Biochemist: The target is a universal stress protein, or possibly one domain of it: MTILAAIGEEQHSQHVVSVAYDLAETYGETLVALHVVPKEEFNEHKEAIRATPGYAHFSLDQEESSGAEFAQRVVEESLDDFDRDTVEPRGRVGTPADKILAEAEYIDARFVVIGAKHRSPVGKALFGSTAQKVLLNSDYPTVTTADN

The starting design is a minibinder of 93 residues: NEEEIEELVESFEELFEKILGKYDDDDDDDDDDDNFLFRHRVVLLRSLVPELLKTNSDEIVEAILKAMRRILKKDPSSKNIVAVISLLEVILQ

Predicted starting complex, target first:
């Protein structure tokens, strides 16, 4: 089984990674660090890149590789001294919540770790639309983290 | 020639603006979602620039640098400055 960290483009991804890595070490398991690029962004990138001299092709695989590199950079920024063999960065293109749920099934996740946006003045965690969809639809134990 | 270089500059400027400049359409500098969207876009651009440099063309390097200068002239935000520095690192090795 594997720990899944959903690295969105939110500031709270550092806490998500920290919690997910602690779980991975505790269970002696791998951490998949997933970033999902929305499909509309991929289409915009593809259009712009293919219109530019010097680029013959831009593919789904290239966008997913770039997303995996972003996930890796977030992990490196979130953790000081970690076992690189424990962490597998991955990129996907699609609807973020759908891809997070699909990846959790693909890896048979022990935990899905996602972030809340922030806490309200009364301490209530606020979730973005991706986090809400994952919480409502996940068949896997789901851990949320909040910055404060 | 200058006309061909200017066409390259305009093409690279348009590319960089489409990848980076969507940030202005969201128009919410205090929103942490906007910050993280920008970071991935910089990573994407860093992956693309080496493909252009494989041509080993002084004209392409000049066009890329001019395009980045124009972007900063239009919008000297701290985010764009960081993006340009990050791209310069790739160009200069």
């Amino acid at each position: 089984m594997t720990i899944l960290a959903a690295i969105g483009e939110e500031q709270h991804s550092q806490h998500v990674v920290s919690v997910a890595y602690d779980l991975a070490e505790t269970y002696g398991e791998t951490l998949v660090a997933l970033h999902v690029v929305p499909k509309e962004e991929f289409n915009e990138h593809k259009e712009a890149i293919r219109a530019t001299p010097g680029y013959a092709h831009f593919s789904l695989d290239q966008e997913e590789s770039s997303g995996a590199e972003f996930a890796q950079r977030v992990v490196e920024e979130s953790l000081d001294d970690f076992d690189r063999d424990t962490v597998e960065p991955r990129g996907r293109v699609g609807t973020p919540a759908d891809k997070i749920l699909a990846e959790a099934e693909y890896i048979d996740a022990r935990f899905v770790v996602i972030g809340a946006k922030h806490r309200s003045p009364v301490g209530k965690a606020l979730f973005g639309s991706t986090a809400q969809k994952v919480l409502l639809n996940s068949d896997y134990p789901t851990v949320t983290t909040a910055d404060n | 020639n200058e006309e061909e270089i200017e066409e390259l500059v305009e093409s690279f400027e348009e590319l960089f603006e489409k990848i980076l400049g969507k940030y202005d359409d969201d128009d919410d500098d205090d929103d942490d979602d906007d910050n993280f969207l920008f970071r991935h876009r910089v990573v994407l651009l860093r992956s693309l620039v080496p493909e252009l440099l494989k041509t080993n063309s002084d004209e392409i390097v000049e066009a890329i640098l001019k395009a980045m200068r124009r972007i900063l002239k239009k919008d000297p935000s701290s985010k764009n400055i960081v993006a340009v520095i990050s791209l310069l690192e790739v160009i200069l090795q």

Where do they meet?

Structural biologist: The binder's first helix lies along target H45, A48, I49, T52 and P53. Its second runs from target E9 and H35, past F70 and R73, to Y55 and F58. All the structures and binding effects here are computed, not measured.

Biochemist: Take the starting design as our template. Binder L44, in the second helix, rests against target H45 and F58. Where does L44->I stand relative to the template?

Structural biologist: Far behind in predicted binding, with no reliable docked arrangement. Isoleucine is just as greasy but branches next to the backbone, so shape probably matters here.

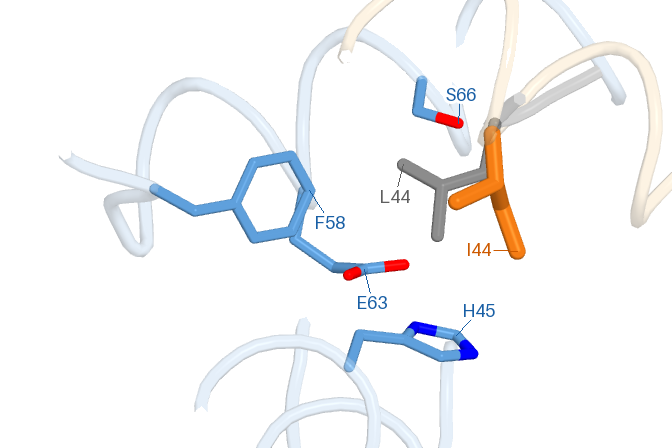
L44->I near target H45, F58, E63 and S66, with the old side chain gray, the new one orange and target residues blue. These views use one predicted model apiece and draw its polar contacts as dashes; only those that persist from model to model count as bonds in the text.

Biochemist: Binder R39 touches target F70 and forms a salt bridge with E77, while binder V43 meets target E69, F70 and R73. Would R39->E with V43->E tighten or loosen the grip?

Structural biologist: Loosen it, the prediction says. Binder E43 pairs with target R73 but sits near the like charge of E69, and binder E39 loses the bridge to E77. Either could outweigh the new pairing.

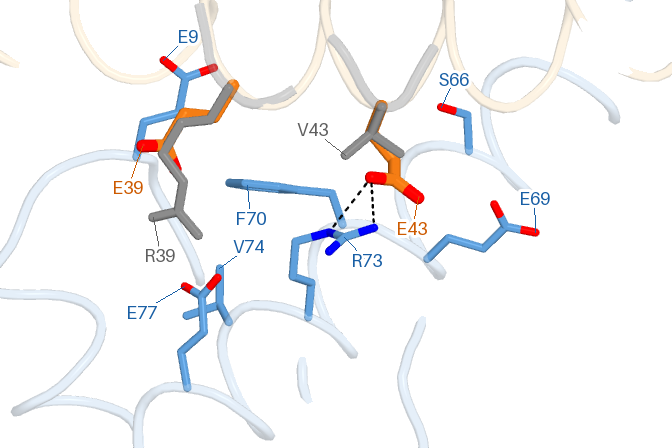
R39->E and V43->E beside target E69, F70, R73 and E77.

Biochemist: Binder L48 nestles against target I49, Y55 and F58, with a backbone hydrogen bond to Y55, which binder V49 only grazes. Is L48->F plus V49->I an upgrade?

Structural biologist: No, a predicted downgrade. The phenylalanine keeps those neighbors without the hydrogen bond, and the isoleucine makes no lasting contact. Binder L52 also leaves target G54 and Y55, and binder E51 releases target Q62, so the added bulk may displace this stretch.

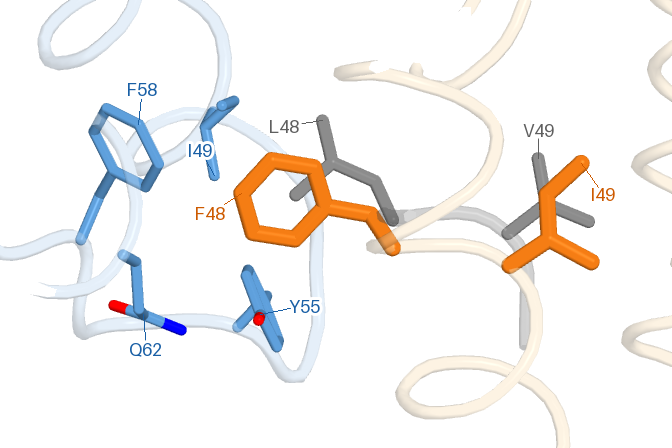
L48->F and V49->I with target I49, Y55, F58 and Q62.

Biochemist: Binder D32 brushes target E9, H12 and K117, and binder H40 lies against target H35, V37 and F70. How does D32->E with H40->R compare?

Structural biologist: It comes out ahead in the modelling and becomes the template. Binder R40 keeps the histidine's contacts, hydrogen-bonds to target H35 and takes over from binder R41 in bridging to target E41. Binder E32 only skims target Q11, so the long, charged arginine seems the likelier cause, though neither mutation appears alone.

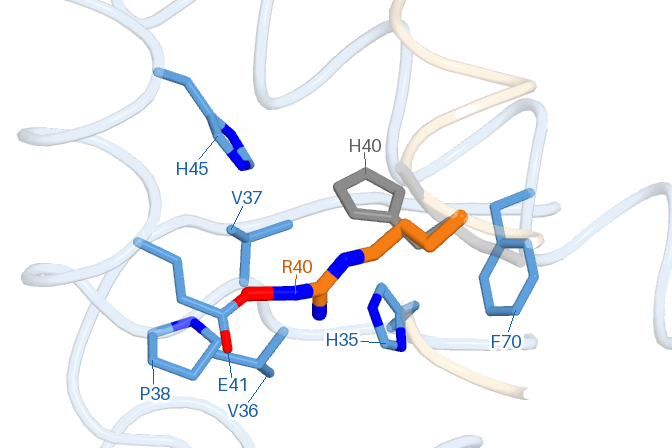
H40->R among target H35, V37, E41 and F70.

Biochemist: With binder R40 making those contacts and R41 just grazing target H45, what do R40->A and R41->V do to the grip?

Structural biologist: They are expected to loosen it greatly, and the model finds no convincing placement. Losing R40's network is a plausible cause, but the mutant also sheds a second positive charge beside an acidic surface.

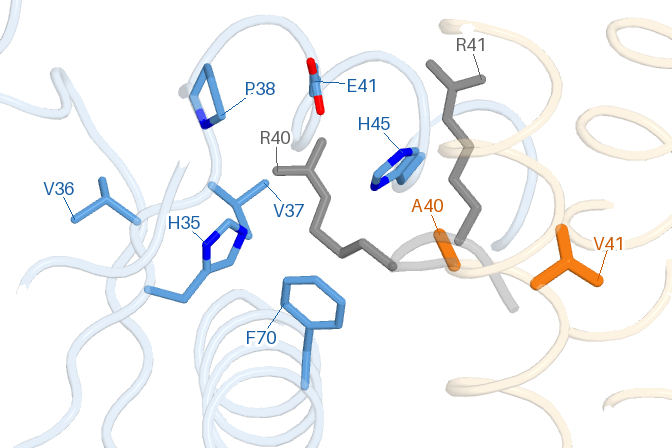
R40->A and R41->V overlaid on the template's pose, near target H35, V37, E41, H45 and F70.

Biochemist: Binder E51 hydrogen-bonds to target Q62. Suppose we swap in E51->F. Is that an upgrade?

Structural biologist: No, a large predicted downgrade. The ring lies against target Y55 and Q62 but cannot supply that hydrogen bond, and contacts shift elsewhere, with binder L15 leaving Y55. This position seems to suit a polar group better than a bulky ring.

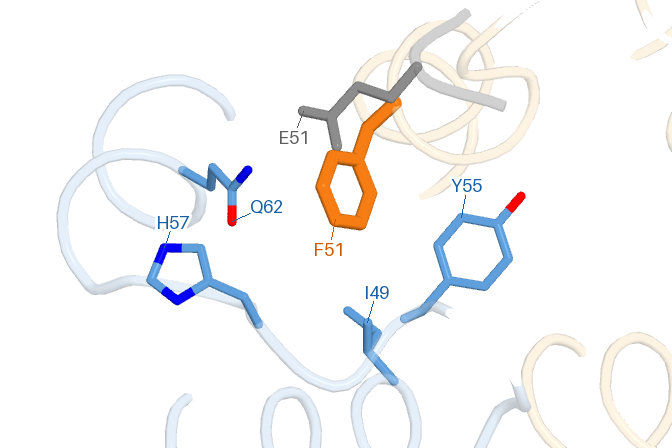
E51->F next to target Y55 and Q62.

Biochemist: Binder L48 still sits on target I49, Y55 and F58, and E51 still bonds to target Q62. Where does L48->V with E51->D land?

Structural biologist: About level in predicted binding, so the template stays. The valine gives up target F58 and the backbone bond to Y55, while the aspartate hydrogen-bonds to both Y55 and Q62. Gain and loss may cancel.

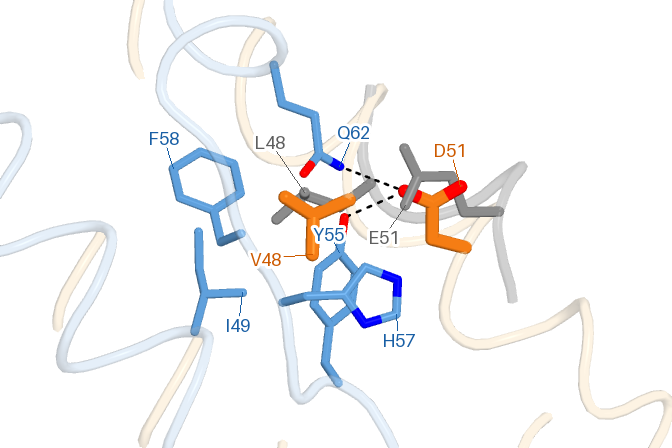
L48->V and E51->D with target I49, Y55, F58 and Q62.

Biochemist: Binder R39 bridges to target E77. Binder L44 touches target H45 and F58 and has a backbone hydrogen bond to S66. Would R39->V with L44->Y tighten or loosen things?

Structural biologist: Loosen them sharply, by the calculation. The valine touches target F70 but forfeits the bridge. The tyrosine leaves target F58 and hydrogen-bonds to E63, while binder I19 loses target H45 and I49. The ring may be too large, though the lost charge could also contribute.

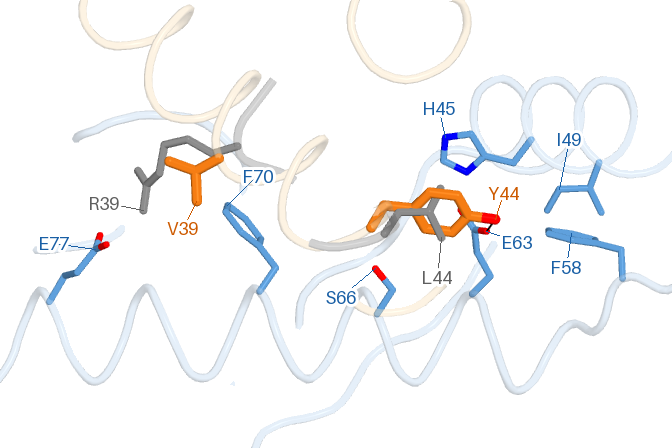
R39->V and L44->Y near target H45, F58, E63, F70 and E77.

Biochemist: Binder L44 and L48 both lean on target F58. Would L44->K together with L48->M be an upgrade?

Structural biologist: No, the models call it a downgrade. The lysine forms salt bridges with target E41 and E63 and a hydrogen bond with H45, and the methionine retains target I49 and Y55. Neither reaches F58, suggesting that new charge pairs do not repay the lost nonpolar fit.

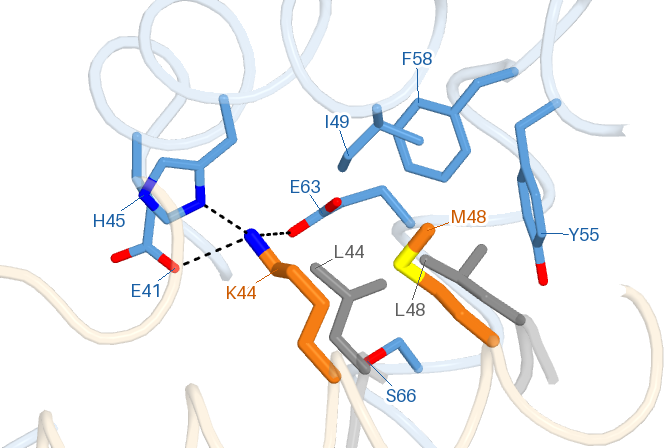
L44->K and L48->M among target E41, H45, I49, Y55, F58 and E63.

Biochemist: Binder I19, in the first helix, contacts target H45 and I49, and binder N35 hardly reaches target E10. Where do I19->M and N35->D put us?

Structural biologist: Ahead, as predicted binding goes, and both carry into the new template. The methionine keeps only target H45, and the aspartate has no steady partner. However, binder R41 now bridges to target E44 and hydrogen-bonds to H45. The flexible methionine may let it settle there, but the two mutations cannot be separated.

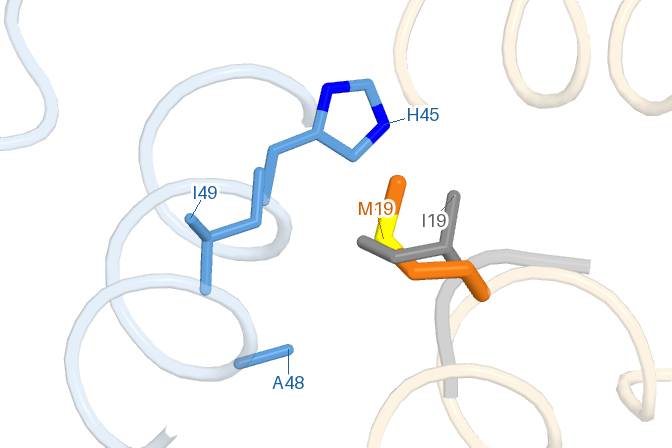
I19->M beside target H45, A48 and I49.

Biochemist: Binder T55 has no persistent contact with the target. Would T55->K tighten or loosen the grip?

Structural biologist: Neither, on the prediction, so we keep the threonine. The lysine finds no partner either, which probably explains the indifference.

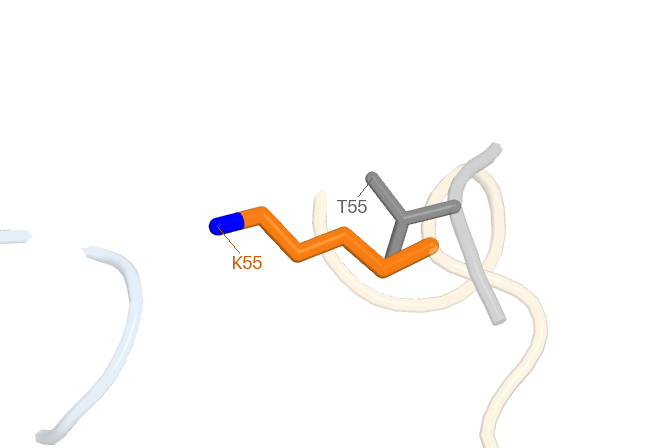
T55->K, with no target residue close enough to draw.

Biochemist: Binder R39 holds target F70 and E77, and binder L52 covers target G54 and Y55. Is R39->G with L52->M an upgrade?

Structural biologist: No, a steep downgrade in computed binding. Glycine removes the salt bridge, scarcely meets target F70 and tends to destabilize helices. The methionine keeps target Y55 but loses G54. I suspect the glycine more, without a mutant that isolates it.

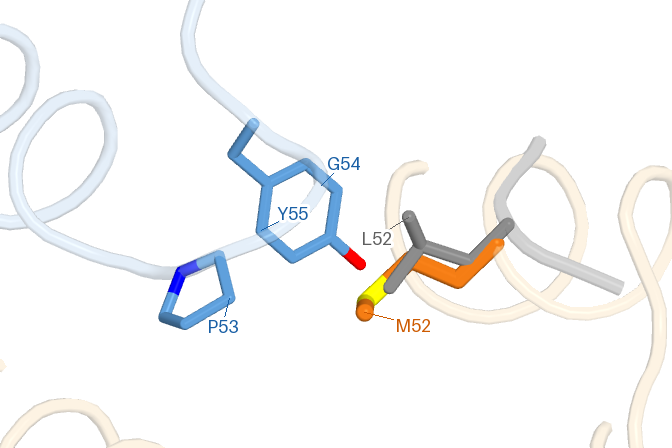
L52->M by target P53, G54 and Y55.

Biochemist: Binder K18 rests on target A48, and binder R41 engages target E44 and H45. How does K18->N with R41->M stand against the template?

Structural biologist: Predicted to fall far behind. The asparagine loses target A48, and the methionine touches H45 with neither polar bond. Binder K22 picks up target E44, but binder L44 loses target I49 and S66. Both long, basic side chains may be helping to seat the helices.

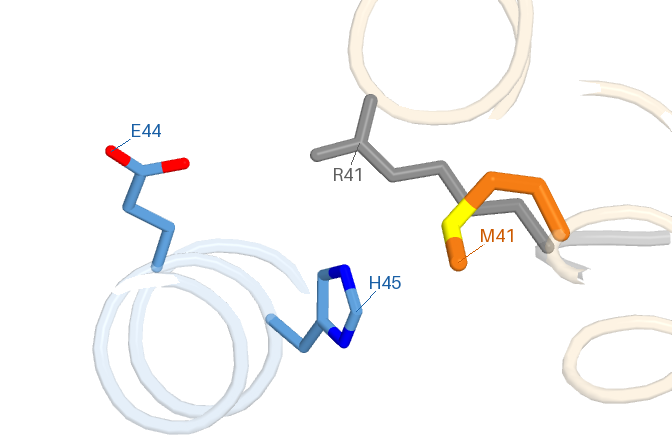
R41->M with target E44 and H45.

Biochemist: Binder V43 fits against target E69, F70 and R73, and binder R46 touches R73 despite their like charges. Do V43->P and R46->K tighten or loosen the hold?

Structural biologist: The modelled hold is much looser. The proline retains only target R73, the lysine has no stable contact, and binder R40 slips off target V37. Proline lacks the backbone NH that a helix uses, so it may distort this central segment.

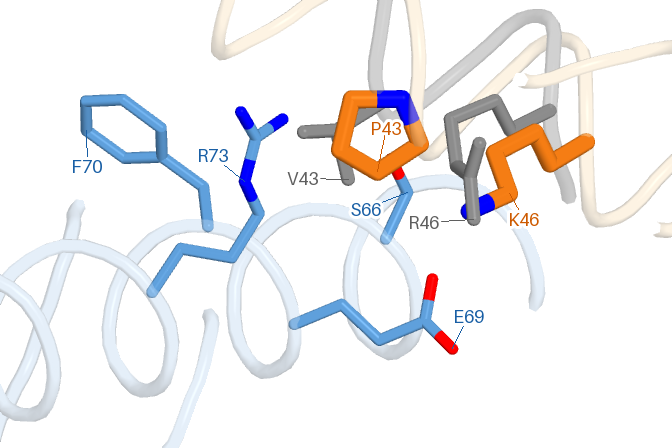
V43->P and R46->K near target S66, E69, F70 and R73.

Biochemist: Binder P50, in the second helix, makes no steady contact with the target. Would P50->A be an upgrade?

Structural biologist: Yes, a predicted upgrade, and it becomes the template. The alanine has no steady contact either, but neighboring binder V49 gains a backbone hydrogen bond to target Y55. Replacing proline probably lets the helix adopt a better geometry.

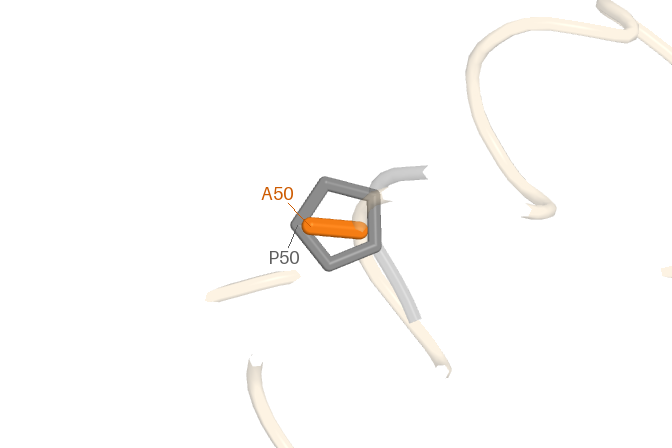
P50->A, with no target residue near enough to show.

Biochemist: Binder S11 touches target P53, and binder F36 spans target G8, E9, H35 and F70. Where does S11->I with F36->A stand?

Structural biologist: Behind the template in the predictions. The isoleucine adds target T52, but the alanine only brushes G8 and F70, and binder L8 and L15 lose target P53 and A48, respectively. Removing the broad ring likely costs more than the isoleucine returns.

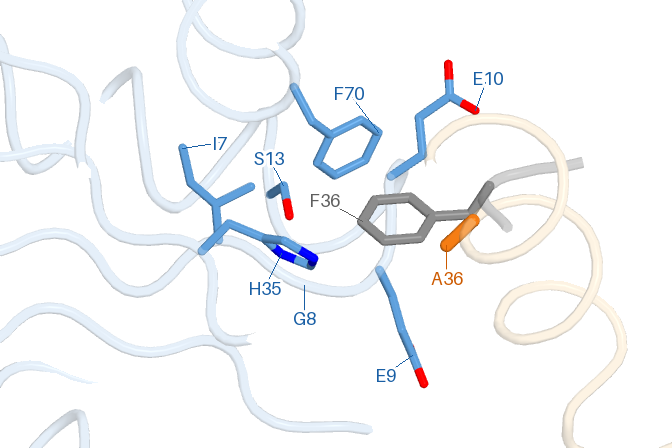
F36->A beside target G8, E9, H35 and F70.

Biochemist: Which design is best overall?

Structural biologist: The one carrying I19->M, D32->E, N35->D, H40->R and P50->A. It is predicted to bind far better than the start, with a confidently modelled interface. Its sequence is: NEEEIEELVESFEELFEKMLGKYDDDDDDDDEDDDFLFRRRVVLLRSLVAELLKTNSDEIVEAILKAMRRILKKDPSSKNIVAVISLLEVILQ

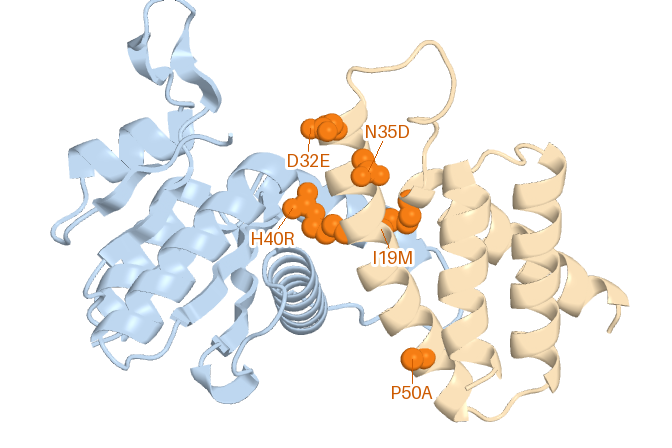
The final complex, with the target pale blue, the binder pale orange and side chains that differ from the start as orange spheres.

Biochemist: So what does this target want from a binder?

Structural biologist: The predictions favor a nonpolar center, with binder L44 and L48 against target I49 and F58, V43 and F36 on target F70, and L15 and L52 at target Y55. Around it they favor arginines at binder positions 39, 40 and 41, reaching target E77, E41 and E44, and an acidic residue at binder 51 to hydrogen-bond with target Q62. Much of this rests on paired mutations; the cleanest evidence supports leucine over isoleucine at 44, glutamate over phenylalanine at 51 and alanine over proline at 50. They disfavor proline or glycine in the second helix's binding stretch, rings at 44, 48 or 51, and trading nonpolar fit for extra salt bridges.